# Fitting a nanobody to a protein E-like domain

How does a binder cover a surface where aromatic rings, charged side chains and exposed backbone lie side by side? It must bury the greasy parts while compensating polar groups for the water they lose. That is the problem posed by our target, a surface-adhesin protein E-like domain-containing protein from Pseudomonadota.

Here is the target: MRLTMLALLPLLAPQPAFAESWRLAAYSSNAPQLVYLVDIDSVQRSGTTVTFRQQTLYESTTDTRDFDRTMTTRQADCGSNTSFMRDSSFYVAGKYLDTEAGPSDSTTAQSGSVLRQLIDTVCGRSDYFSPILPAPESWVREKFRSGF

And here is our starting nanobody: QVQLVESGGGLVQAGGSLRLSCAASGSTISKYNMGWYRQAPGKQRELVAAITKNGITYYADSVKGRFTISRGNAKNTVYLQMNSLSVEDTAVYYCAAGLFWFDDRPGEPPEPRYWGQGTQVTVSS

Predicted complex (target, then binder):
């Protein structure tokens, strides 16, 4: 008689309200400015692979970009500096716009790019650029105005 | 989500013209930024032309003045008119789409979420 996995499937317990611990992981000072924030409580490592939740904040919208924030899960390979995104959610001025579903193509993070800075940080090759931020979006918006 | 199928590629003599089509299904193109990329043998895939959902266009310097991107929302299709073709235009051409992919900031590569399978364009001398 086979023991089936059906009776042993883990039930997803209700998760507590997550402590999110957002830190500045990468930024560009070139206009229009952008930053990457990482929830350091979300970081999961397996071999050379790291999976984490990130936000991208842009200084402003443009004629070609009508959002100023994304929420994304990214998976990176620290050995090859490649990564791809899973579902990405898009926001403007705090309002949800839409979600792009499914994985992106994998991209190699070019040396000197903001994406490479993000990967270096989550892979432990560089320090985060902030402590844990209690109000991450408002902090970043002020820094866009005053300077990093 | 959105599926993209390119057509209109083929063999053309130098100085000639081709019109590529990118038919979309699964969603309307009116909500997407759309682009054409190409990849020549032994080279990296490069952005050729893009058109935002608001109708703003961008072109690579190598094709400016010769290529025109347009969208036909009623046919759910994006077009690339290619004129004055040369052998250096020989490549596989890919249609790409993203809800919020395009970024006009220097040094940040575009990351379109959705891609077609590609159509071959061959320019003979």

Everything we conclude about structure and binding comes from computed predictions, not measurements. Numbering runs sequentially along each chain, without an antibody scheme. Each mutant makes replacements in the best design so far.

## p.Asn54Asp, p.Leu99Ile and p.Arg113Lys

Judged against the start, this mutant's predicted hold is far looser. In the starting CDR3 loop, Leu99 lies against target Asp98 and Glu100, while Arg113 forms a salt bridge with that glutamate and hydrogen-bonds to target backbone. CDR2's Asn54 only grazes target Asp63. The mutant cannot be placed reliably, so we cannot single out a cause.

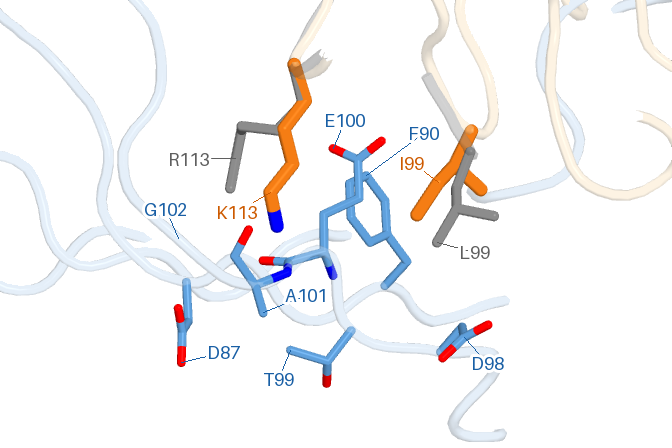
Here p.Arg113Lys and p.Leu99Ile are overlaid on the earlier pose, with old side chains gray, new ones orange, and target residues, including Asp98 and Glu100, blue. In every panel, a dashed line is a polar contact in that particular model; the text counts only contacts that most of the models share.

## p.Asp103Ile, p.Asp104His and p.Glu108Phe

Against the start, these replacements are predicted to make a much poorer binder. Originally, binder Asp103 brushes target Tyr58 and Arg65, binder Asp104 rests on target Thr62, and binder Glu108 hydrogen-bonds to target Tyr36. Stripping so much negative charge from CDR3 may matter, but the new contacts are uncertain.

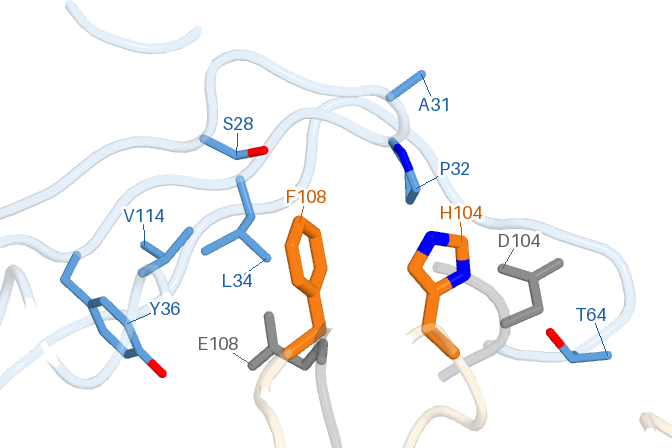
We see p.Glu108Phe and p.Asp104His with target Tyr36, Thr64 and Val114.

## p.Lys31Asp and p.Phe100Lys

We expect this pair to leave the nanobody binding far less tightly. CDR1's Lys31 pairs with target Asp98, which an aspartate could repel. CDR3's Phe100 nestles against target Phe67 and Phe90, where burying a lysine's charge should be costly. Either could explain the loss.

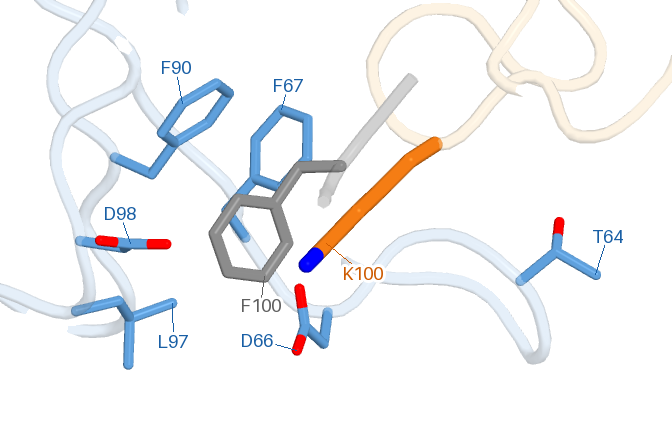
This view shows p.Phe100Lys with target Phe67, Phe90 and Leu97.

## p.Asn54Gln, p.Arg113Lys and p.Tyr114Asn

For predicted binding, this combination is very harmful. Binder Asn54 and Tyr114 make only glancing contacts, whereas binder Arg113 reaches target Ser88, Glu100 and nearby backbone. Lysine offers fewer hydrogen bonds, but with two accompanying replacements and no dependable pose, we cannot blame it.

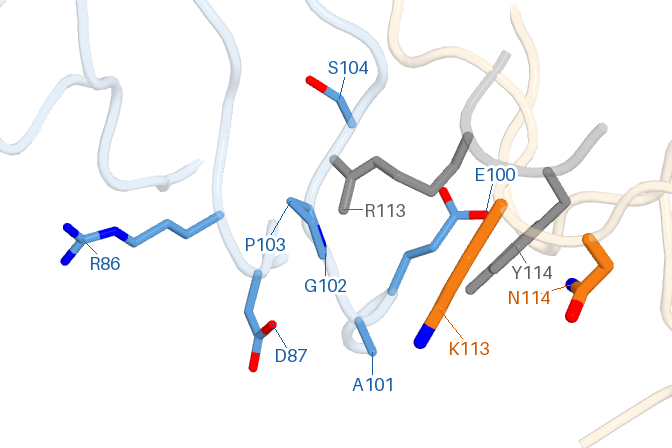
Here are p.Arg113Lys and p.Tyr114Asn with target Glu100, Ala101 and Gly102.

## p.Tyr58Thr, p.Phe102Asn and p.Arg105Leu

Judged against the start, the modelled grip is looser. The binder's Tyr58, in CDR2, leans on target Thr64, which binder Phe102 also skims. CDR3's Arg105 donates a hydrogen bond to the backbone of target Pro32. Leucine's side chain cannot do that, and removing two rings may also cost packing.

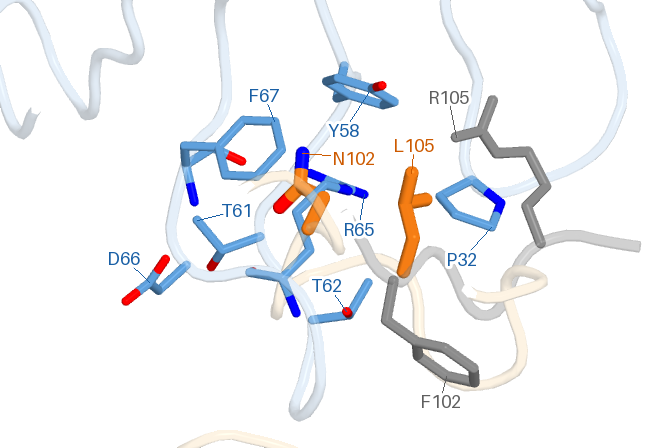
Overlaid on the earlier pose, p.Arg105Leu and p.Phe102Asn appear with target Pro32, Tyr58 and Arg65.

## p.Gly98Arg, p.Phe100Arg and p.Arg113Val

These replacements are predicted to leave a far poorer binder than the start. One arginine displaces the ring facing target Phe67 and Phe90, and another adds bulk at a glycine beside target Glu100. Valine, meanwhile, cannot supply binder Arg113's side-chain hydrogen bonds. Buried charge, crowding and lost bonds are all plausible causes.

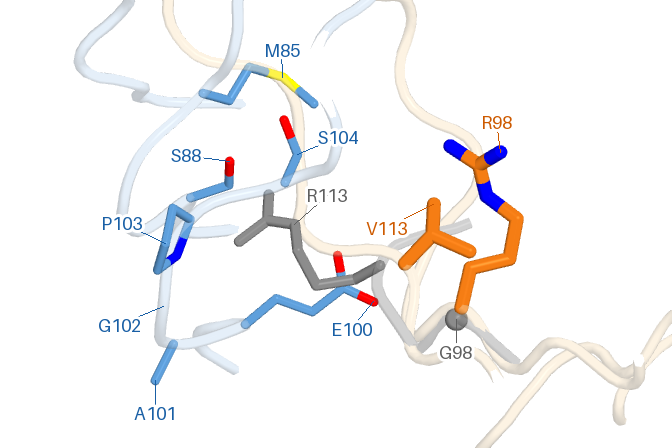
We see p.Arg113Val and p.Gly98Arg laid onto the earlier pose, with target Ser88 and Glu100.

## p.Glu108Phe and p.Tyr114Asn

This mutant is expected to bind about as tightly as the start, which we keep. Binder position 108 trades its hydrogen bond to target Tyr36 for light contact with target Thr107, and position 114 remains peripheral. Binder Arg113 loses its salt bridge and switches a backbone partner from target Gly102 to Ala101. Both replacements appeared in earlier, poorer mutants, so their companions probably contributed there.

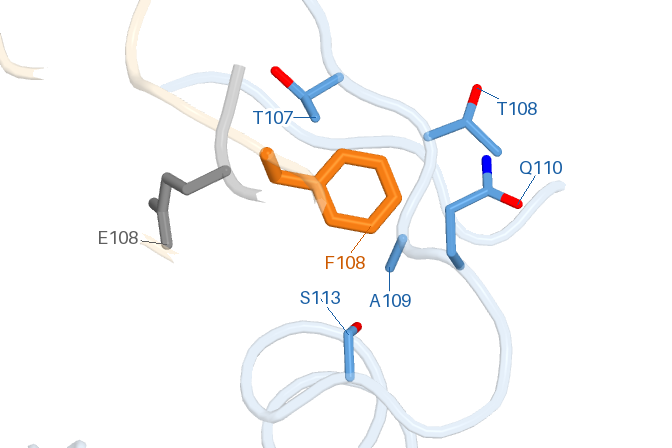
With the old binder laid onto the new pose, p.Glu108Phe appears alongside target Thr107 and Ser113.

## p.Asn33Arg and p.Arg105Ala

For computed binding, this pair is severely damaging. Alanine is too short to reproduce binder Arg105's contacts with target Pro32 and Tyr58. CDR1's Asn33 just reaches target Thr64, and an arginine might crowd that spot. Without a trustworthy pose, both explanations remain inferences.

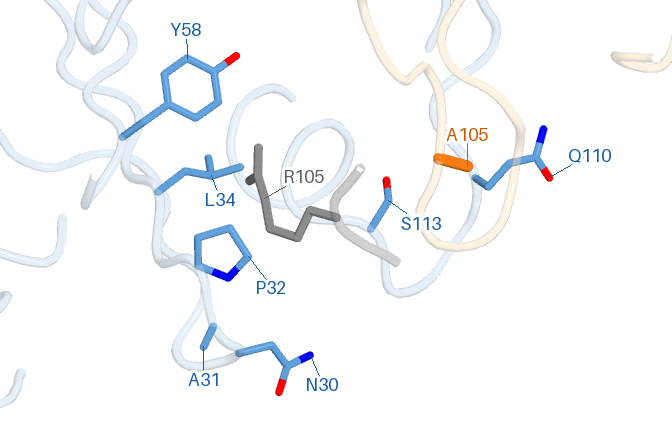
Here p.Arg105Ala is laid onto the earlier pose, with target Pro32, Leu34 and Tyr58.

## p.Asp104Ser and p.Pro112Val

Judged against the start, the predicted hold is firmer, and we carry both CDR3 replacements forward. Binder Asp104 rested on target Thr62; the serine merely brushes target Thr64. The valine grazes target Met85 and Ser104, where proline had no lasting contact.

Notice that the pose shifts. Binder Arg113 and Trp115 gain hydrogen bonds from their backbones to target Asp105, while binder Lys31 and Arg45 lose their salt bridges. Removing proline may let the chain align better with the target, although we cannot separate the two replacements.

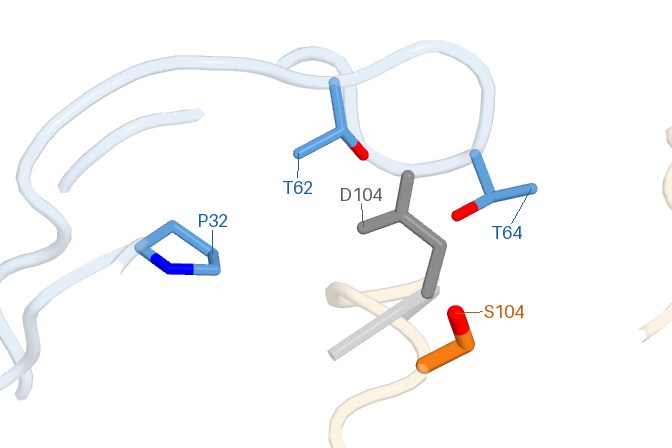
This view shows p.Asp104Ser with target Pro32, Thr62 and Thr64.

## p.Phe100Tyr and p.Glu111Pro

Against the best design so far, we predict a much poorer binder. Binder Phe100 now sits against target Phe67, Phe90, Leu97 and Asp98, a largely greasy patch that may not suit a hydroxyl. Proline removes the CDR3 side chain that hydrogen-bonds to target Thr56, and could distort the loop.

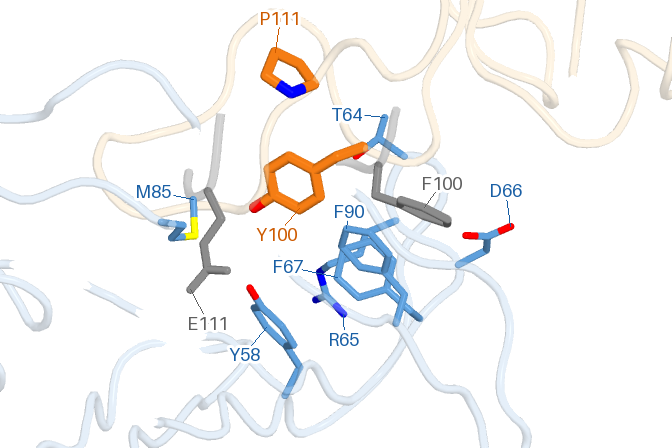
Here are p.Phe100Tyr and p.Glu111Pro with target Phe67, Met85 and Phe90.

## p.Gly98Ser, p.Arg105Gly and p.Tyr114Pro

We expect these replacements to leave the nanobody binding much less tightly. Binder Arg105 lies along target Leu34 and bonds to the backbone of target Asn30 and Pro32; glycine has no side chain to offer. The other two positions hardly meet the target, but changing them could reshape CDR3.

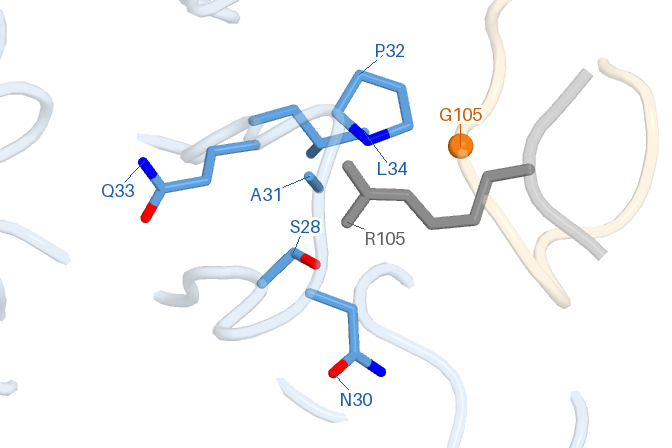
We see p.Arg105Gly with target Asn30, Pro32 and Leu34.

## p.Ser104Asp and p.Pro110Asp

For predicted binding, this pair is roughly neutral, and neither replacement is kept. The restored binder Asp104 loses serine's faint contact with target Thr64. Binder Asp110, unlike the proline, hydrogen-bonds to the backbone of target Leu115. But the pose moves, and binder Tyr58 and Trp101 lose their packing against target Thr64, so gains and losses may cancel.

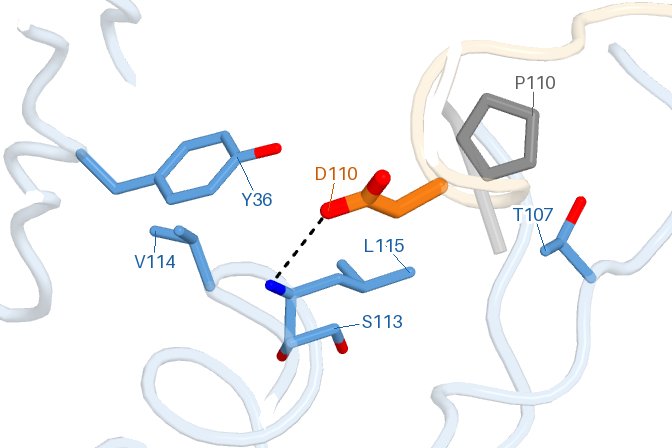
With the old binder laid onto the new pose, p.Pro110Asp appears alongside target Val114 and Leu115.

## p.Tyr32Lys and p.Glu111Trp

Judged against the best design so far, the computed hold is far looser. CDR1's Tyr32 only skims target Glu100, while binder Glu111 hydrogen-bonds to target Thr56. A bulky indole may fit badly in place of that carboxylate, though the lysine could also contribute.

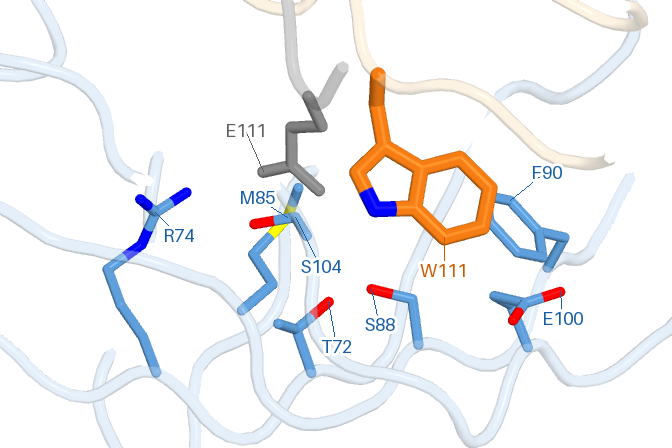
This view shows p.Glu111Trp with target Arg74, Met85 and Phe90.

## p.Pro109Asn, p.Glu111Ser and p.Arg113Asn

These replacements are predicted to leave a much weaker binder. Binder Pro109 presses against target Leu115, while binder Glu111 and Arg113 reach polar partners, including target Thr56 and Glu100 respectively. Serine and asparagine can hydrogen-bond too, but may be too short; we have no reliable pose to check.

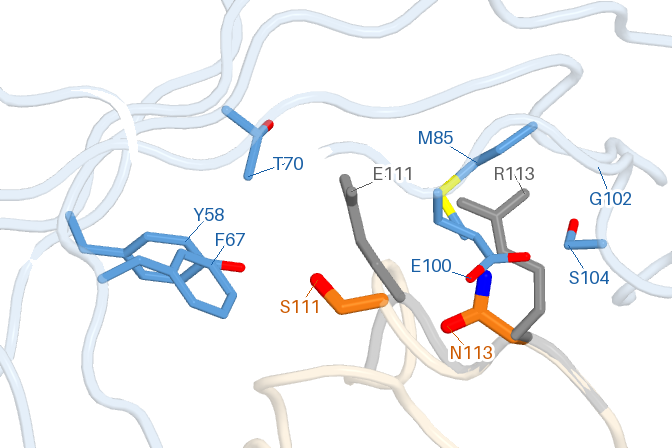
Here are p.Arg113Asn and p.Glu111Ser with target Met85, Glu100 and Ser104.

## p.Phe102His, p.Pro109Met and p.Arg113Lys

We expect this mutant to bind far more tightly, and we keep all three CDR3 replacements. Histidine settles against target Phe67, whereas phenylalanine only brushed target Thr64 and Arg65. Methionine gives up proline's contact with target Leu115. Lysine lacks arginine's salt bridge, but still lies against target Glu100 and Ser104 and bonds to the backbone of target Ala101 and Gly102.

Elsewhere, binder Glu111 gains a hydrogen bond to target Tyr36, suggesting a better-seated loop. No single replacement earns the credit. Recall that p.Arg113Lys also appeared in two far poorer mutants, so its surroundings seem to matter.

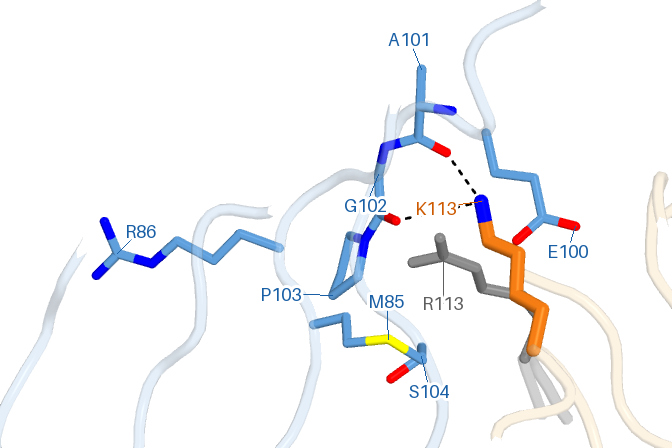
We see p.Arg113Lys with target Glu100, Ala101, Gly102 and Ser104.

## p.Leu99Val, p.Trp101Tyr and p.Glu111Pro

For modelled binding, this set is very harmful. Binder Glu111 now bonds to target Tyr36 and forms a salt bridge with target Arg74, and proline can do neither. Branched valine might disturb binder Leu99's backbone bond to target Glu100, while binder Trp101 has only light contacts to lose. The mutant's own contacts are uncertain.

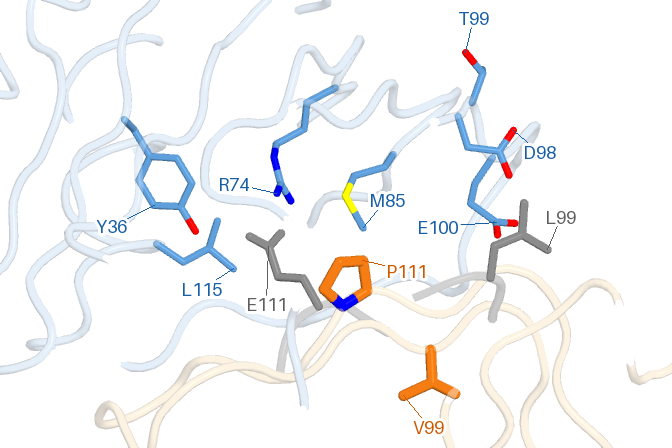
Here are p.Glu111Pro and p.Leu99Val with target Tyr36, Arg74 and Glu100.

## What this target wants

The best design overall carries p.Phe102His, p.Asp104Ser, p.Pro109Met, p.Pro112Val and p.Arg113Lys, and is predicted to bind far better than the start.

Here is its sequence: QVQLVESGGGLVQAGGSLRLSCAASGSTISKYNMGWYRQAPGKQRELVAAITKNGITYYADSVKGRFTISRGNAKNTVYLQMNSLSVEDTAVYYCAAGLFWHDSRPGEMPEVKYWGQGTQVTVSS

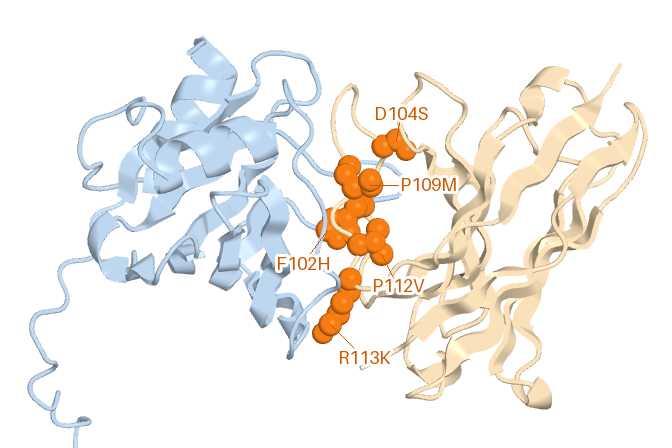
The whole complex shows the target in pale blue and the binder in pale orange, with side chains that differ from the start as orange spheres.

The predictions favor an interface carried by CDR3. They favor a nonpolar ring at binder position 100, against target Phe67, Phe90 and Leu97, with binder His102 alongside. Around that patch they favor polar side chains with enough reach: binder Asp103 to target Arg65, binder Arg105 to target Pro32's backbone, and binder Glu111 to target Tyr36 and Arg74.

They also favor a long, positive side chain at binder position 113, and backbone hydrogen bonds from binder positions 99, 113 and 115 to target Glu100 and Asp105. Several starting salt bridges appear dispensable, and binder positions 104, 108, 109 and 110 can tolerate change.

What should we avoid? The predictions disfavor mutants that add charge or a hydroxyl at binder position 100, remove binder Arg105 or Glu111, or put a short, neutral residue at binder position 113. Because these replacements always come with others, each preference remains an inference.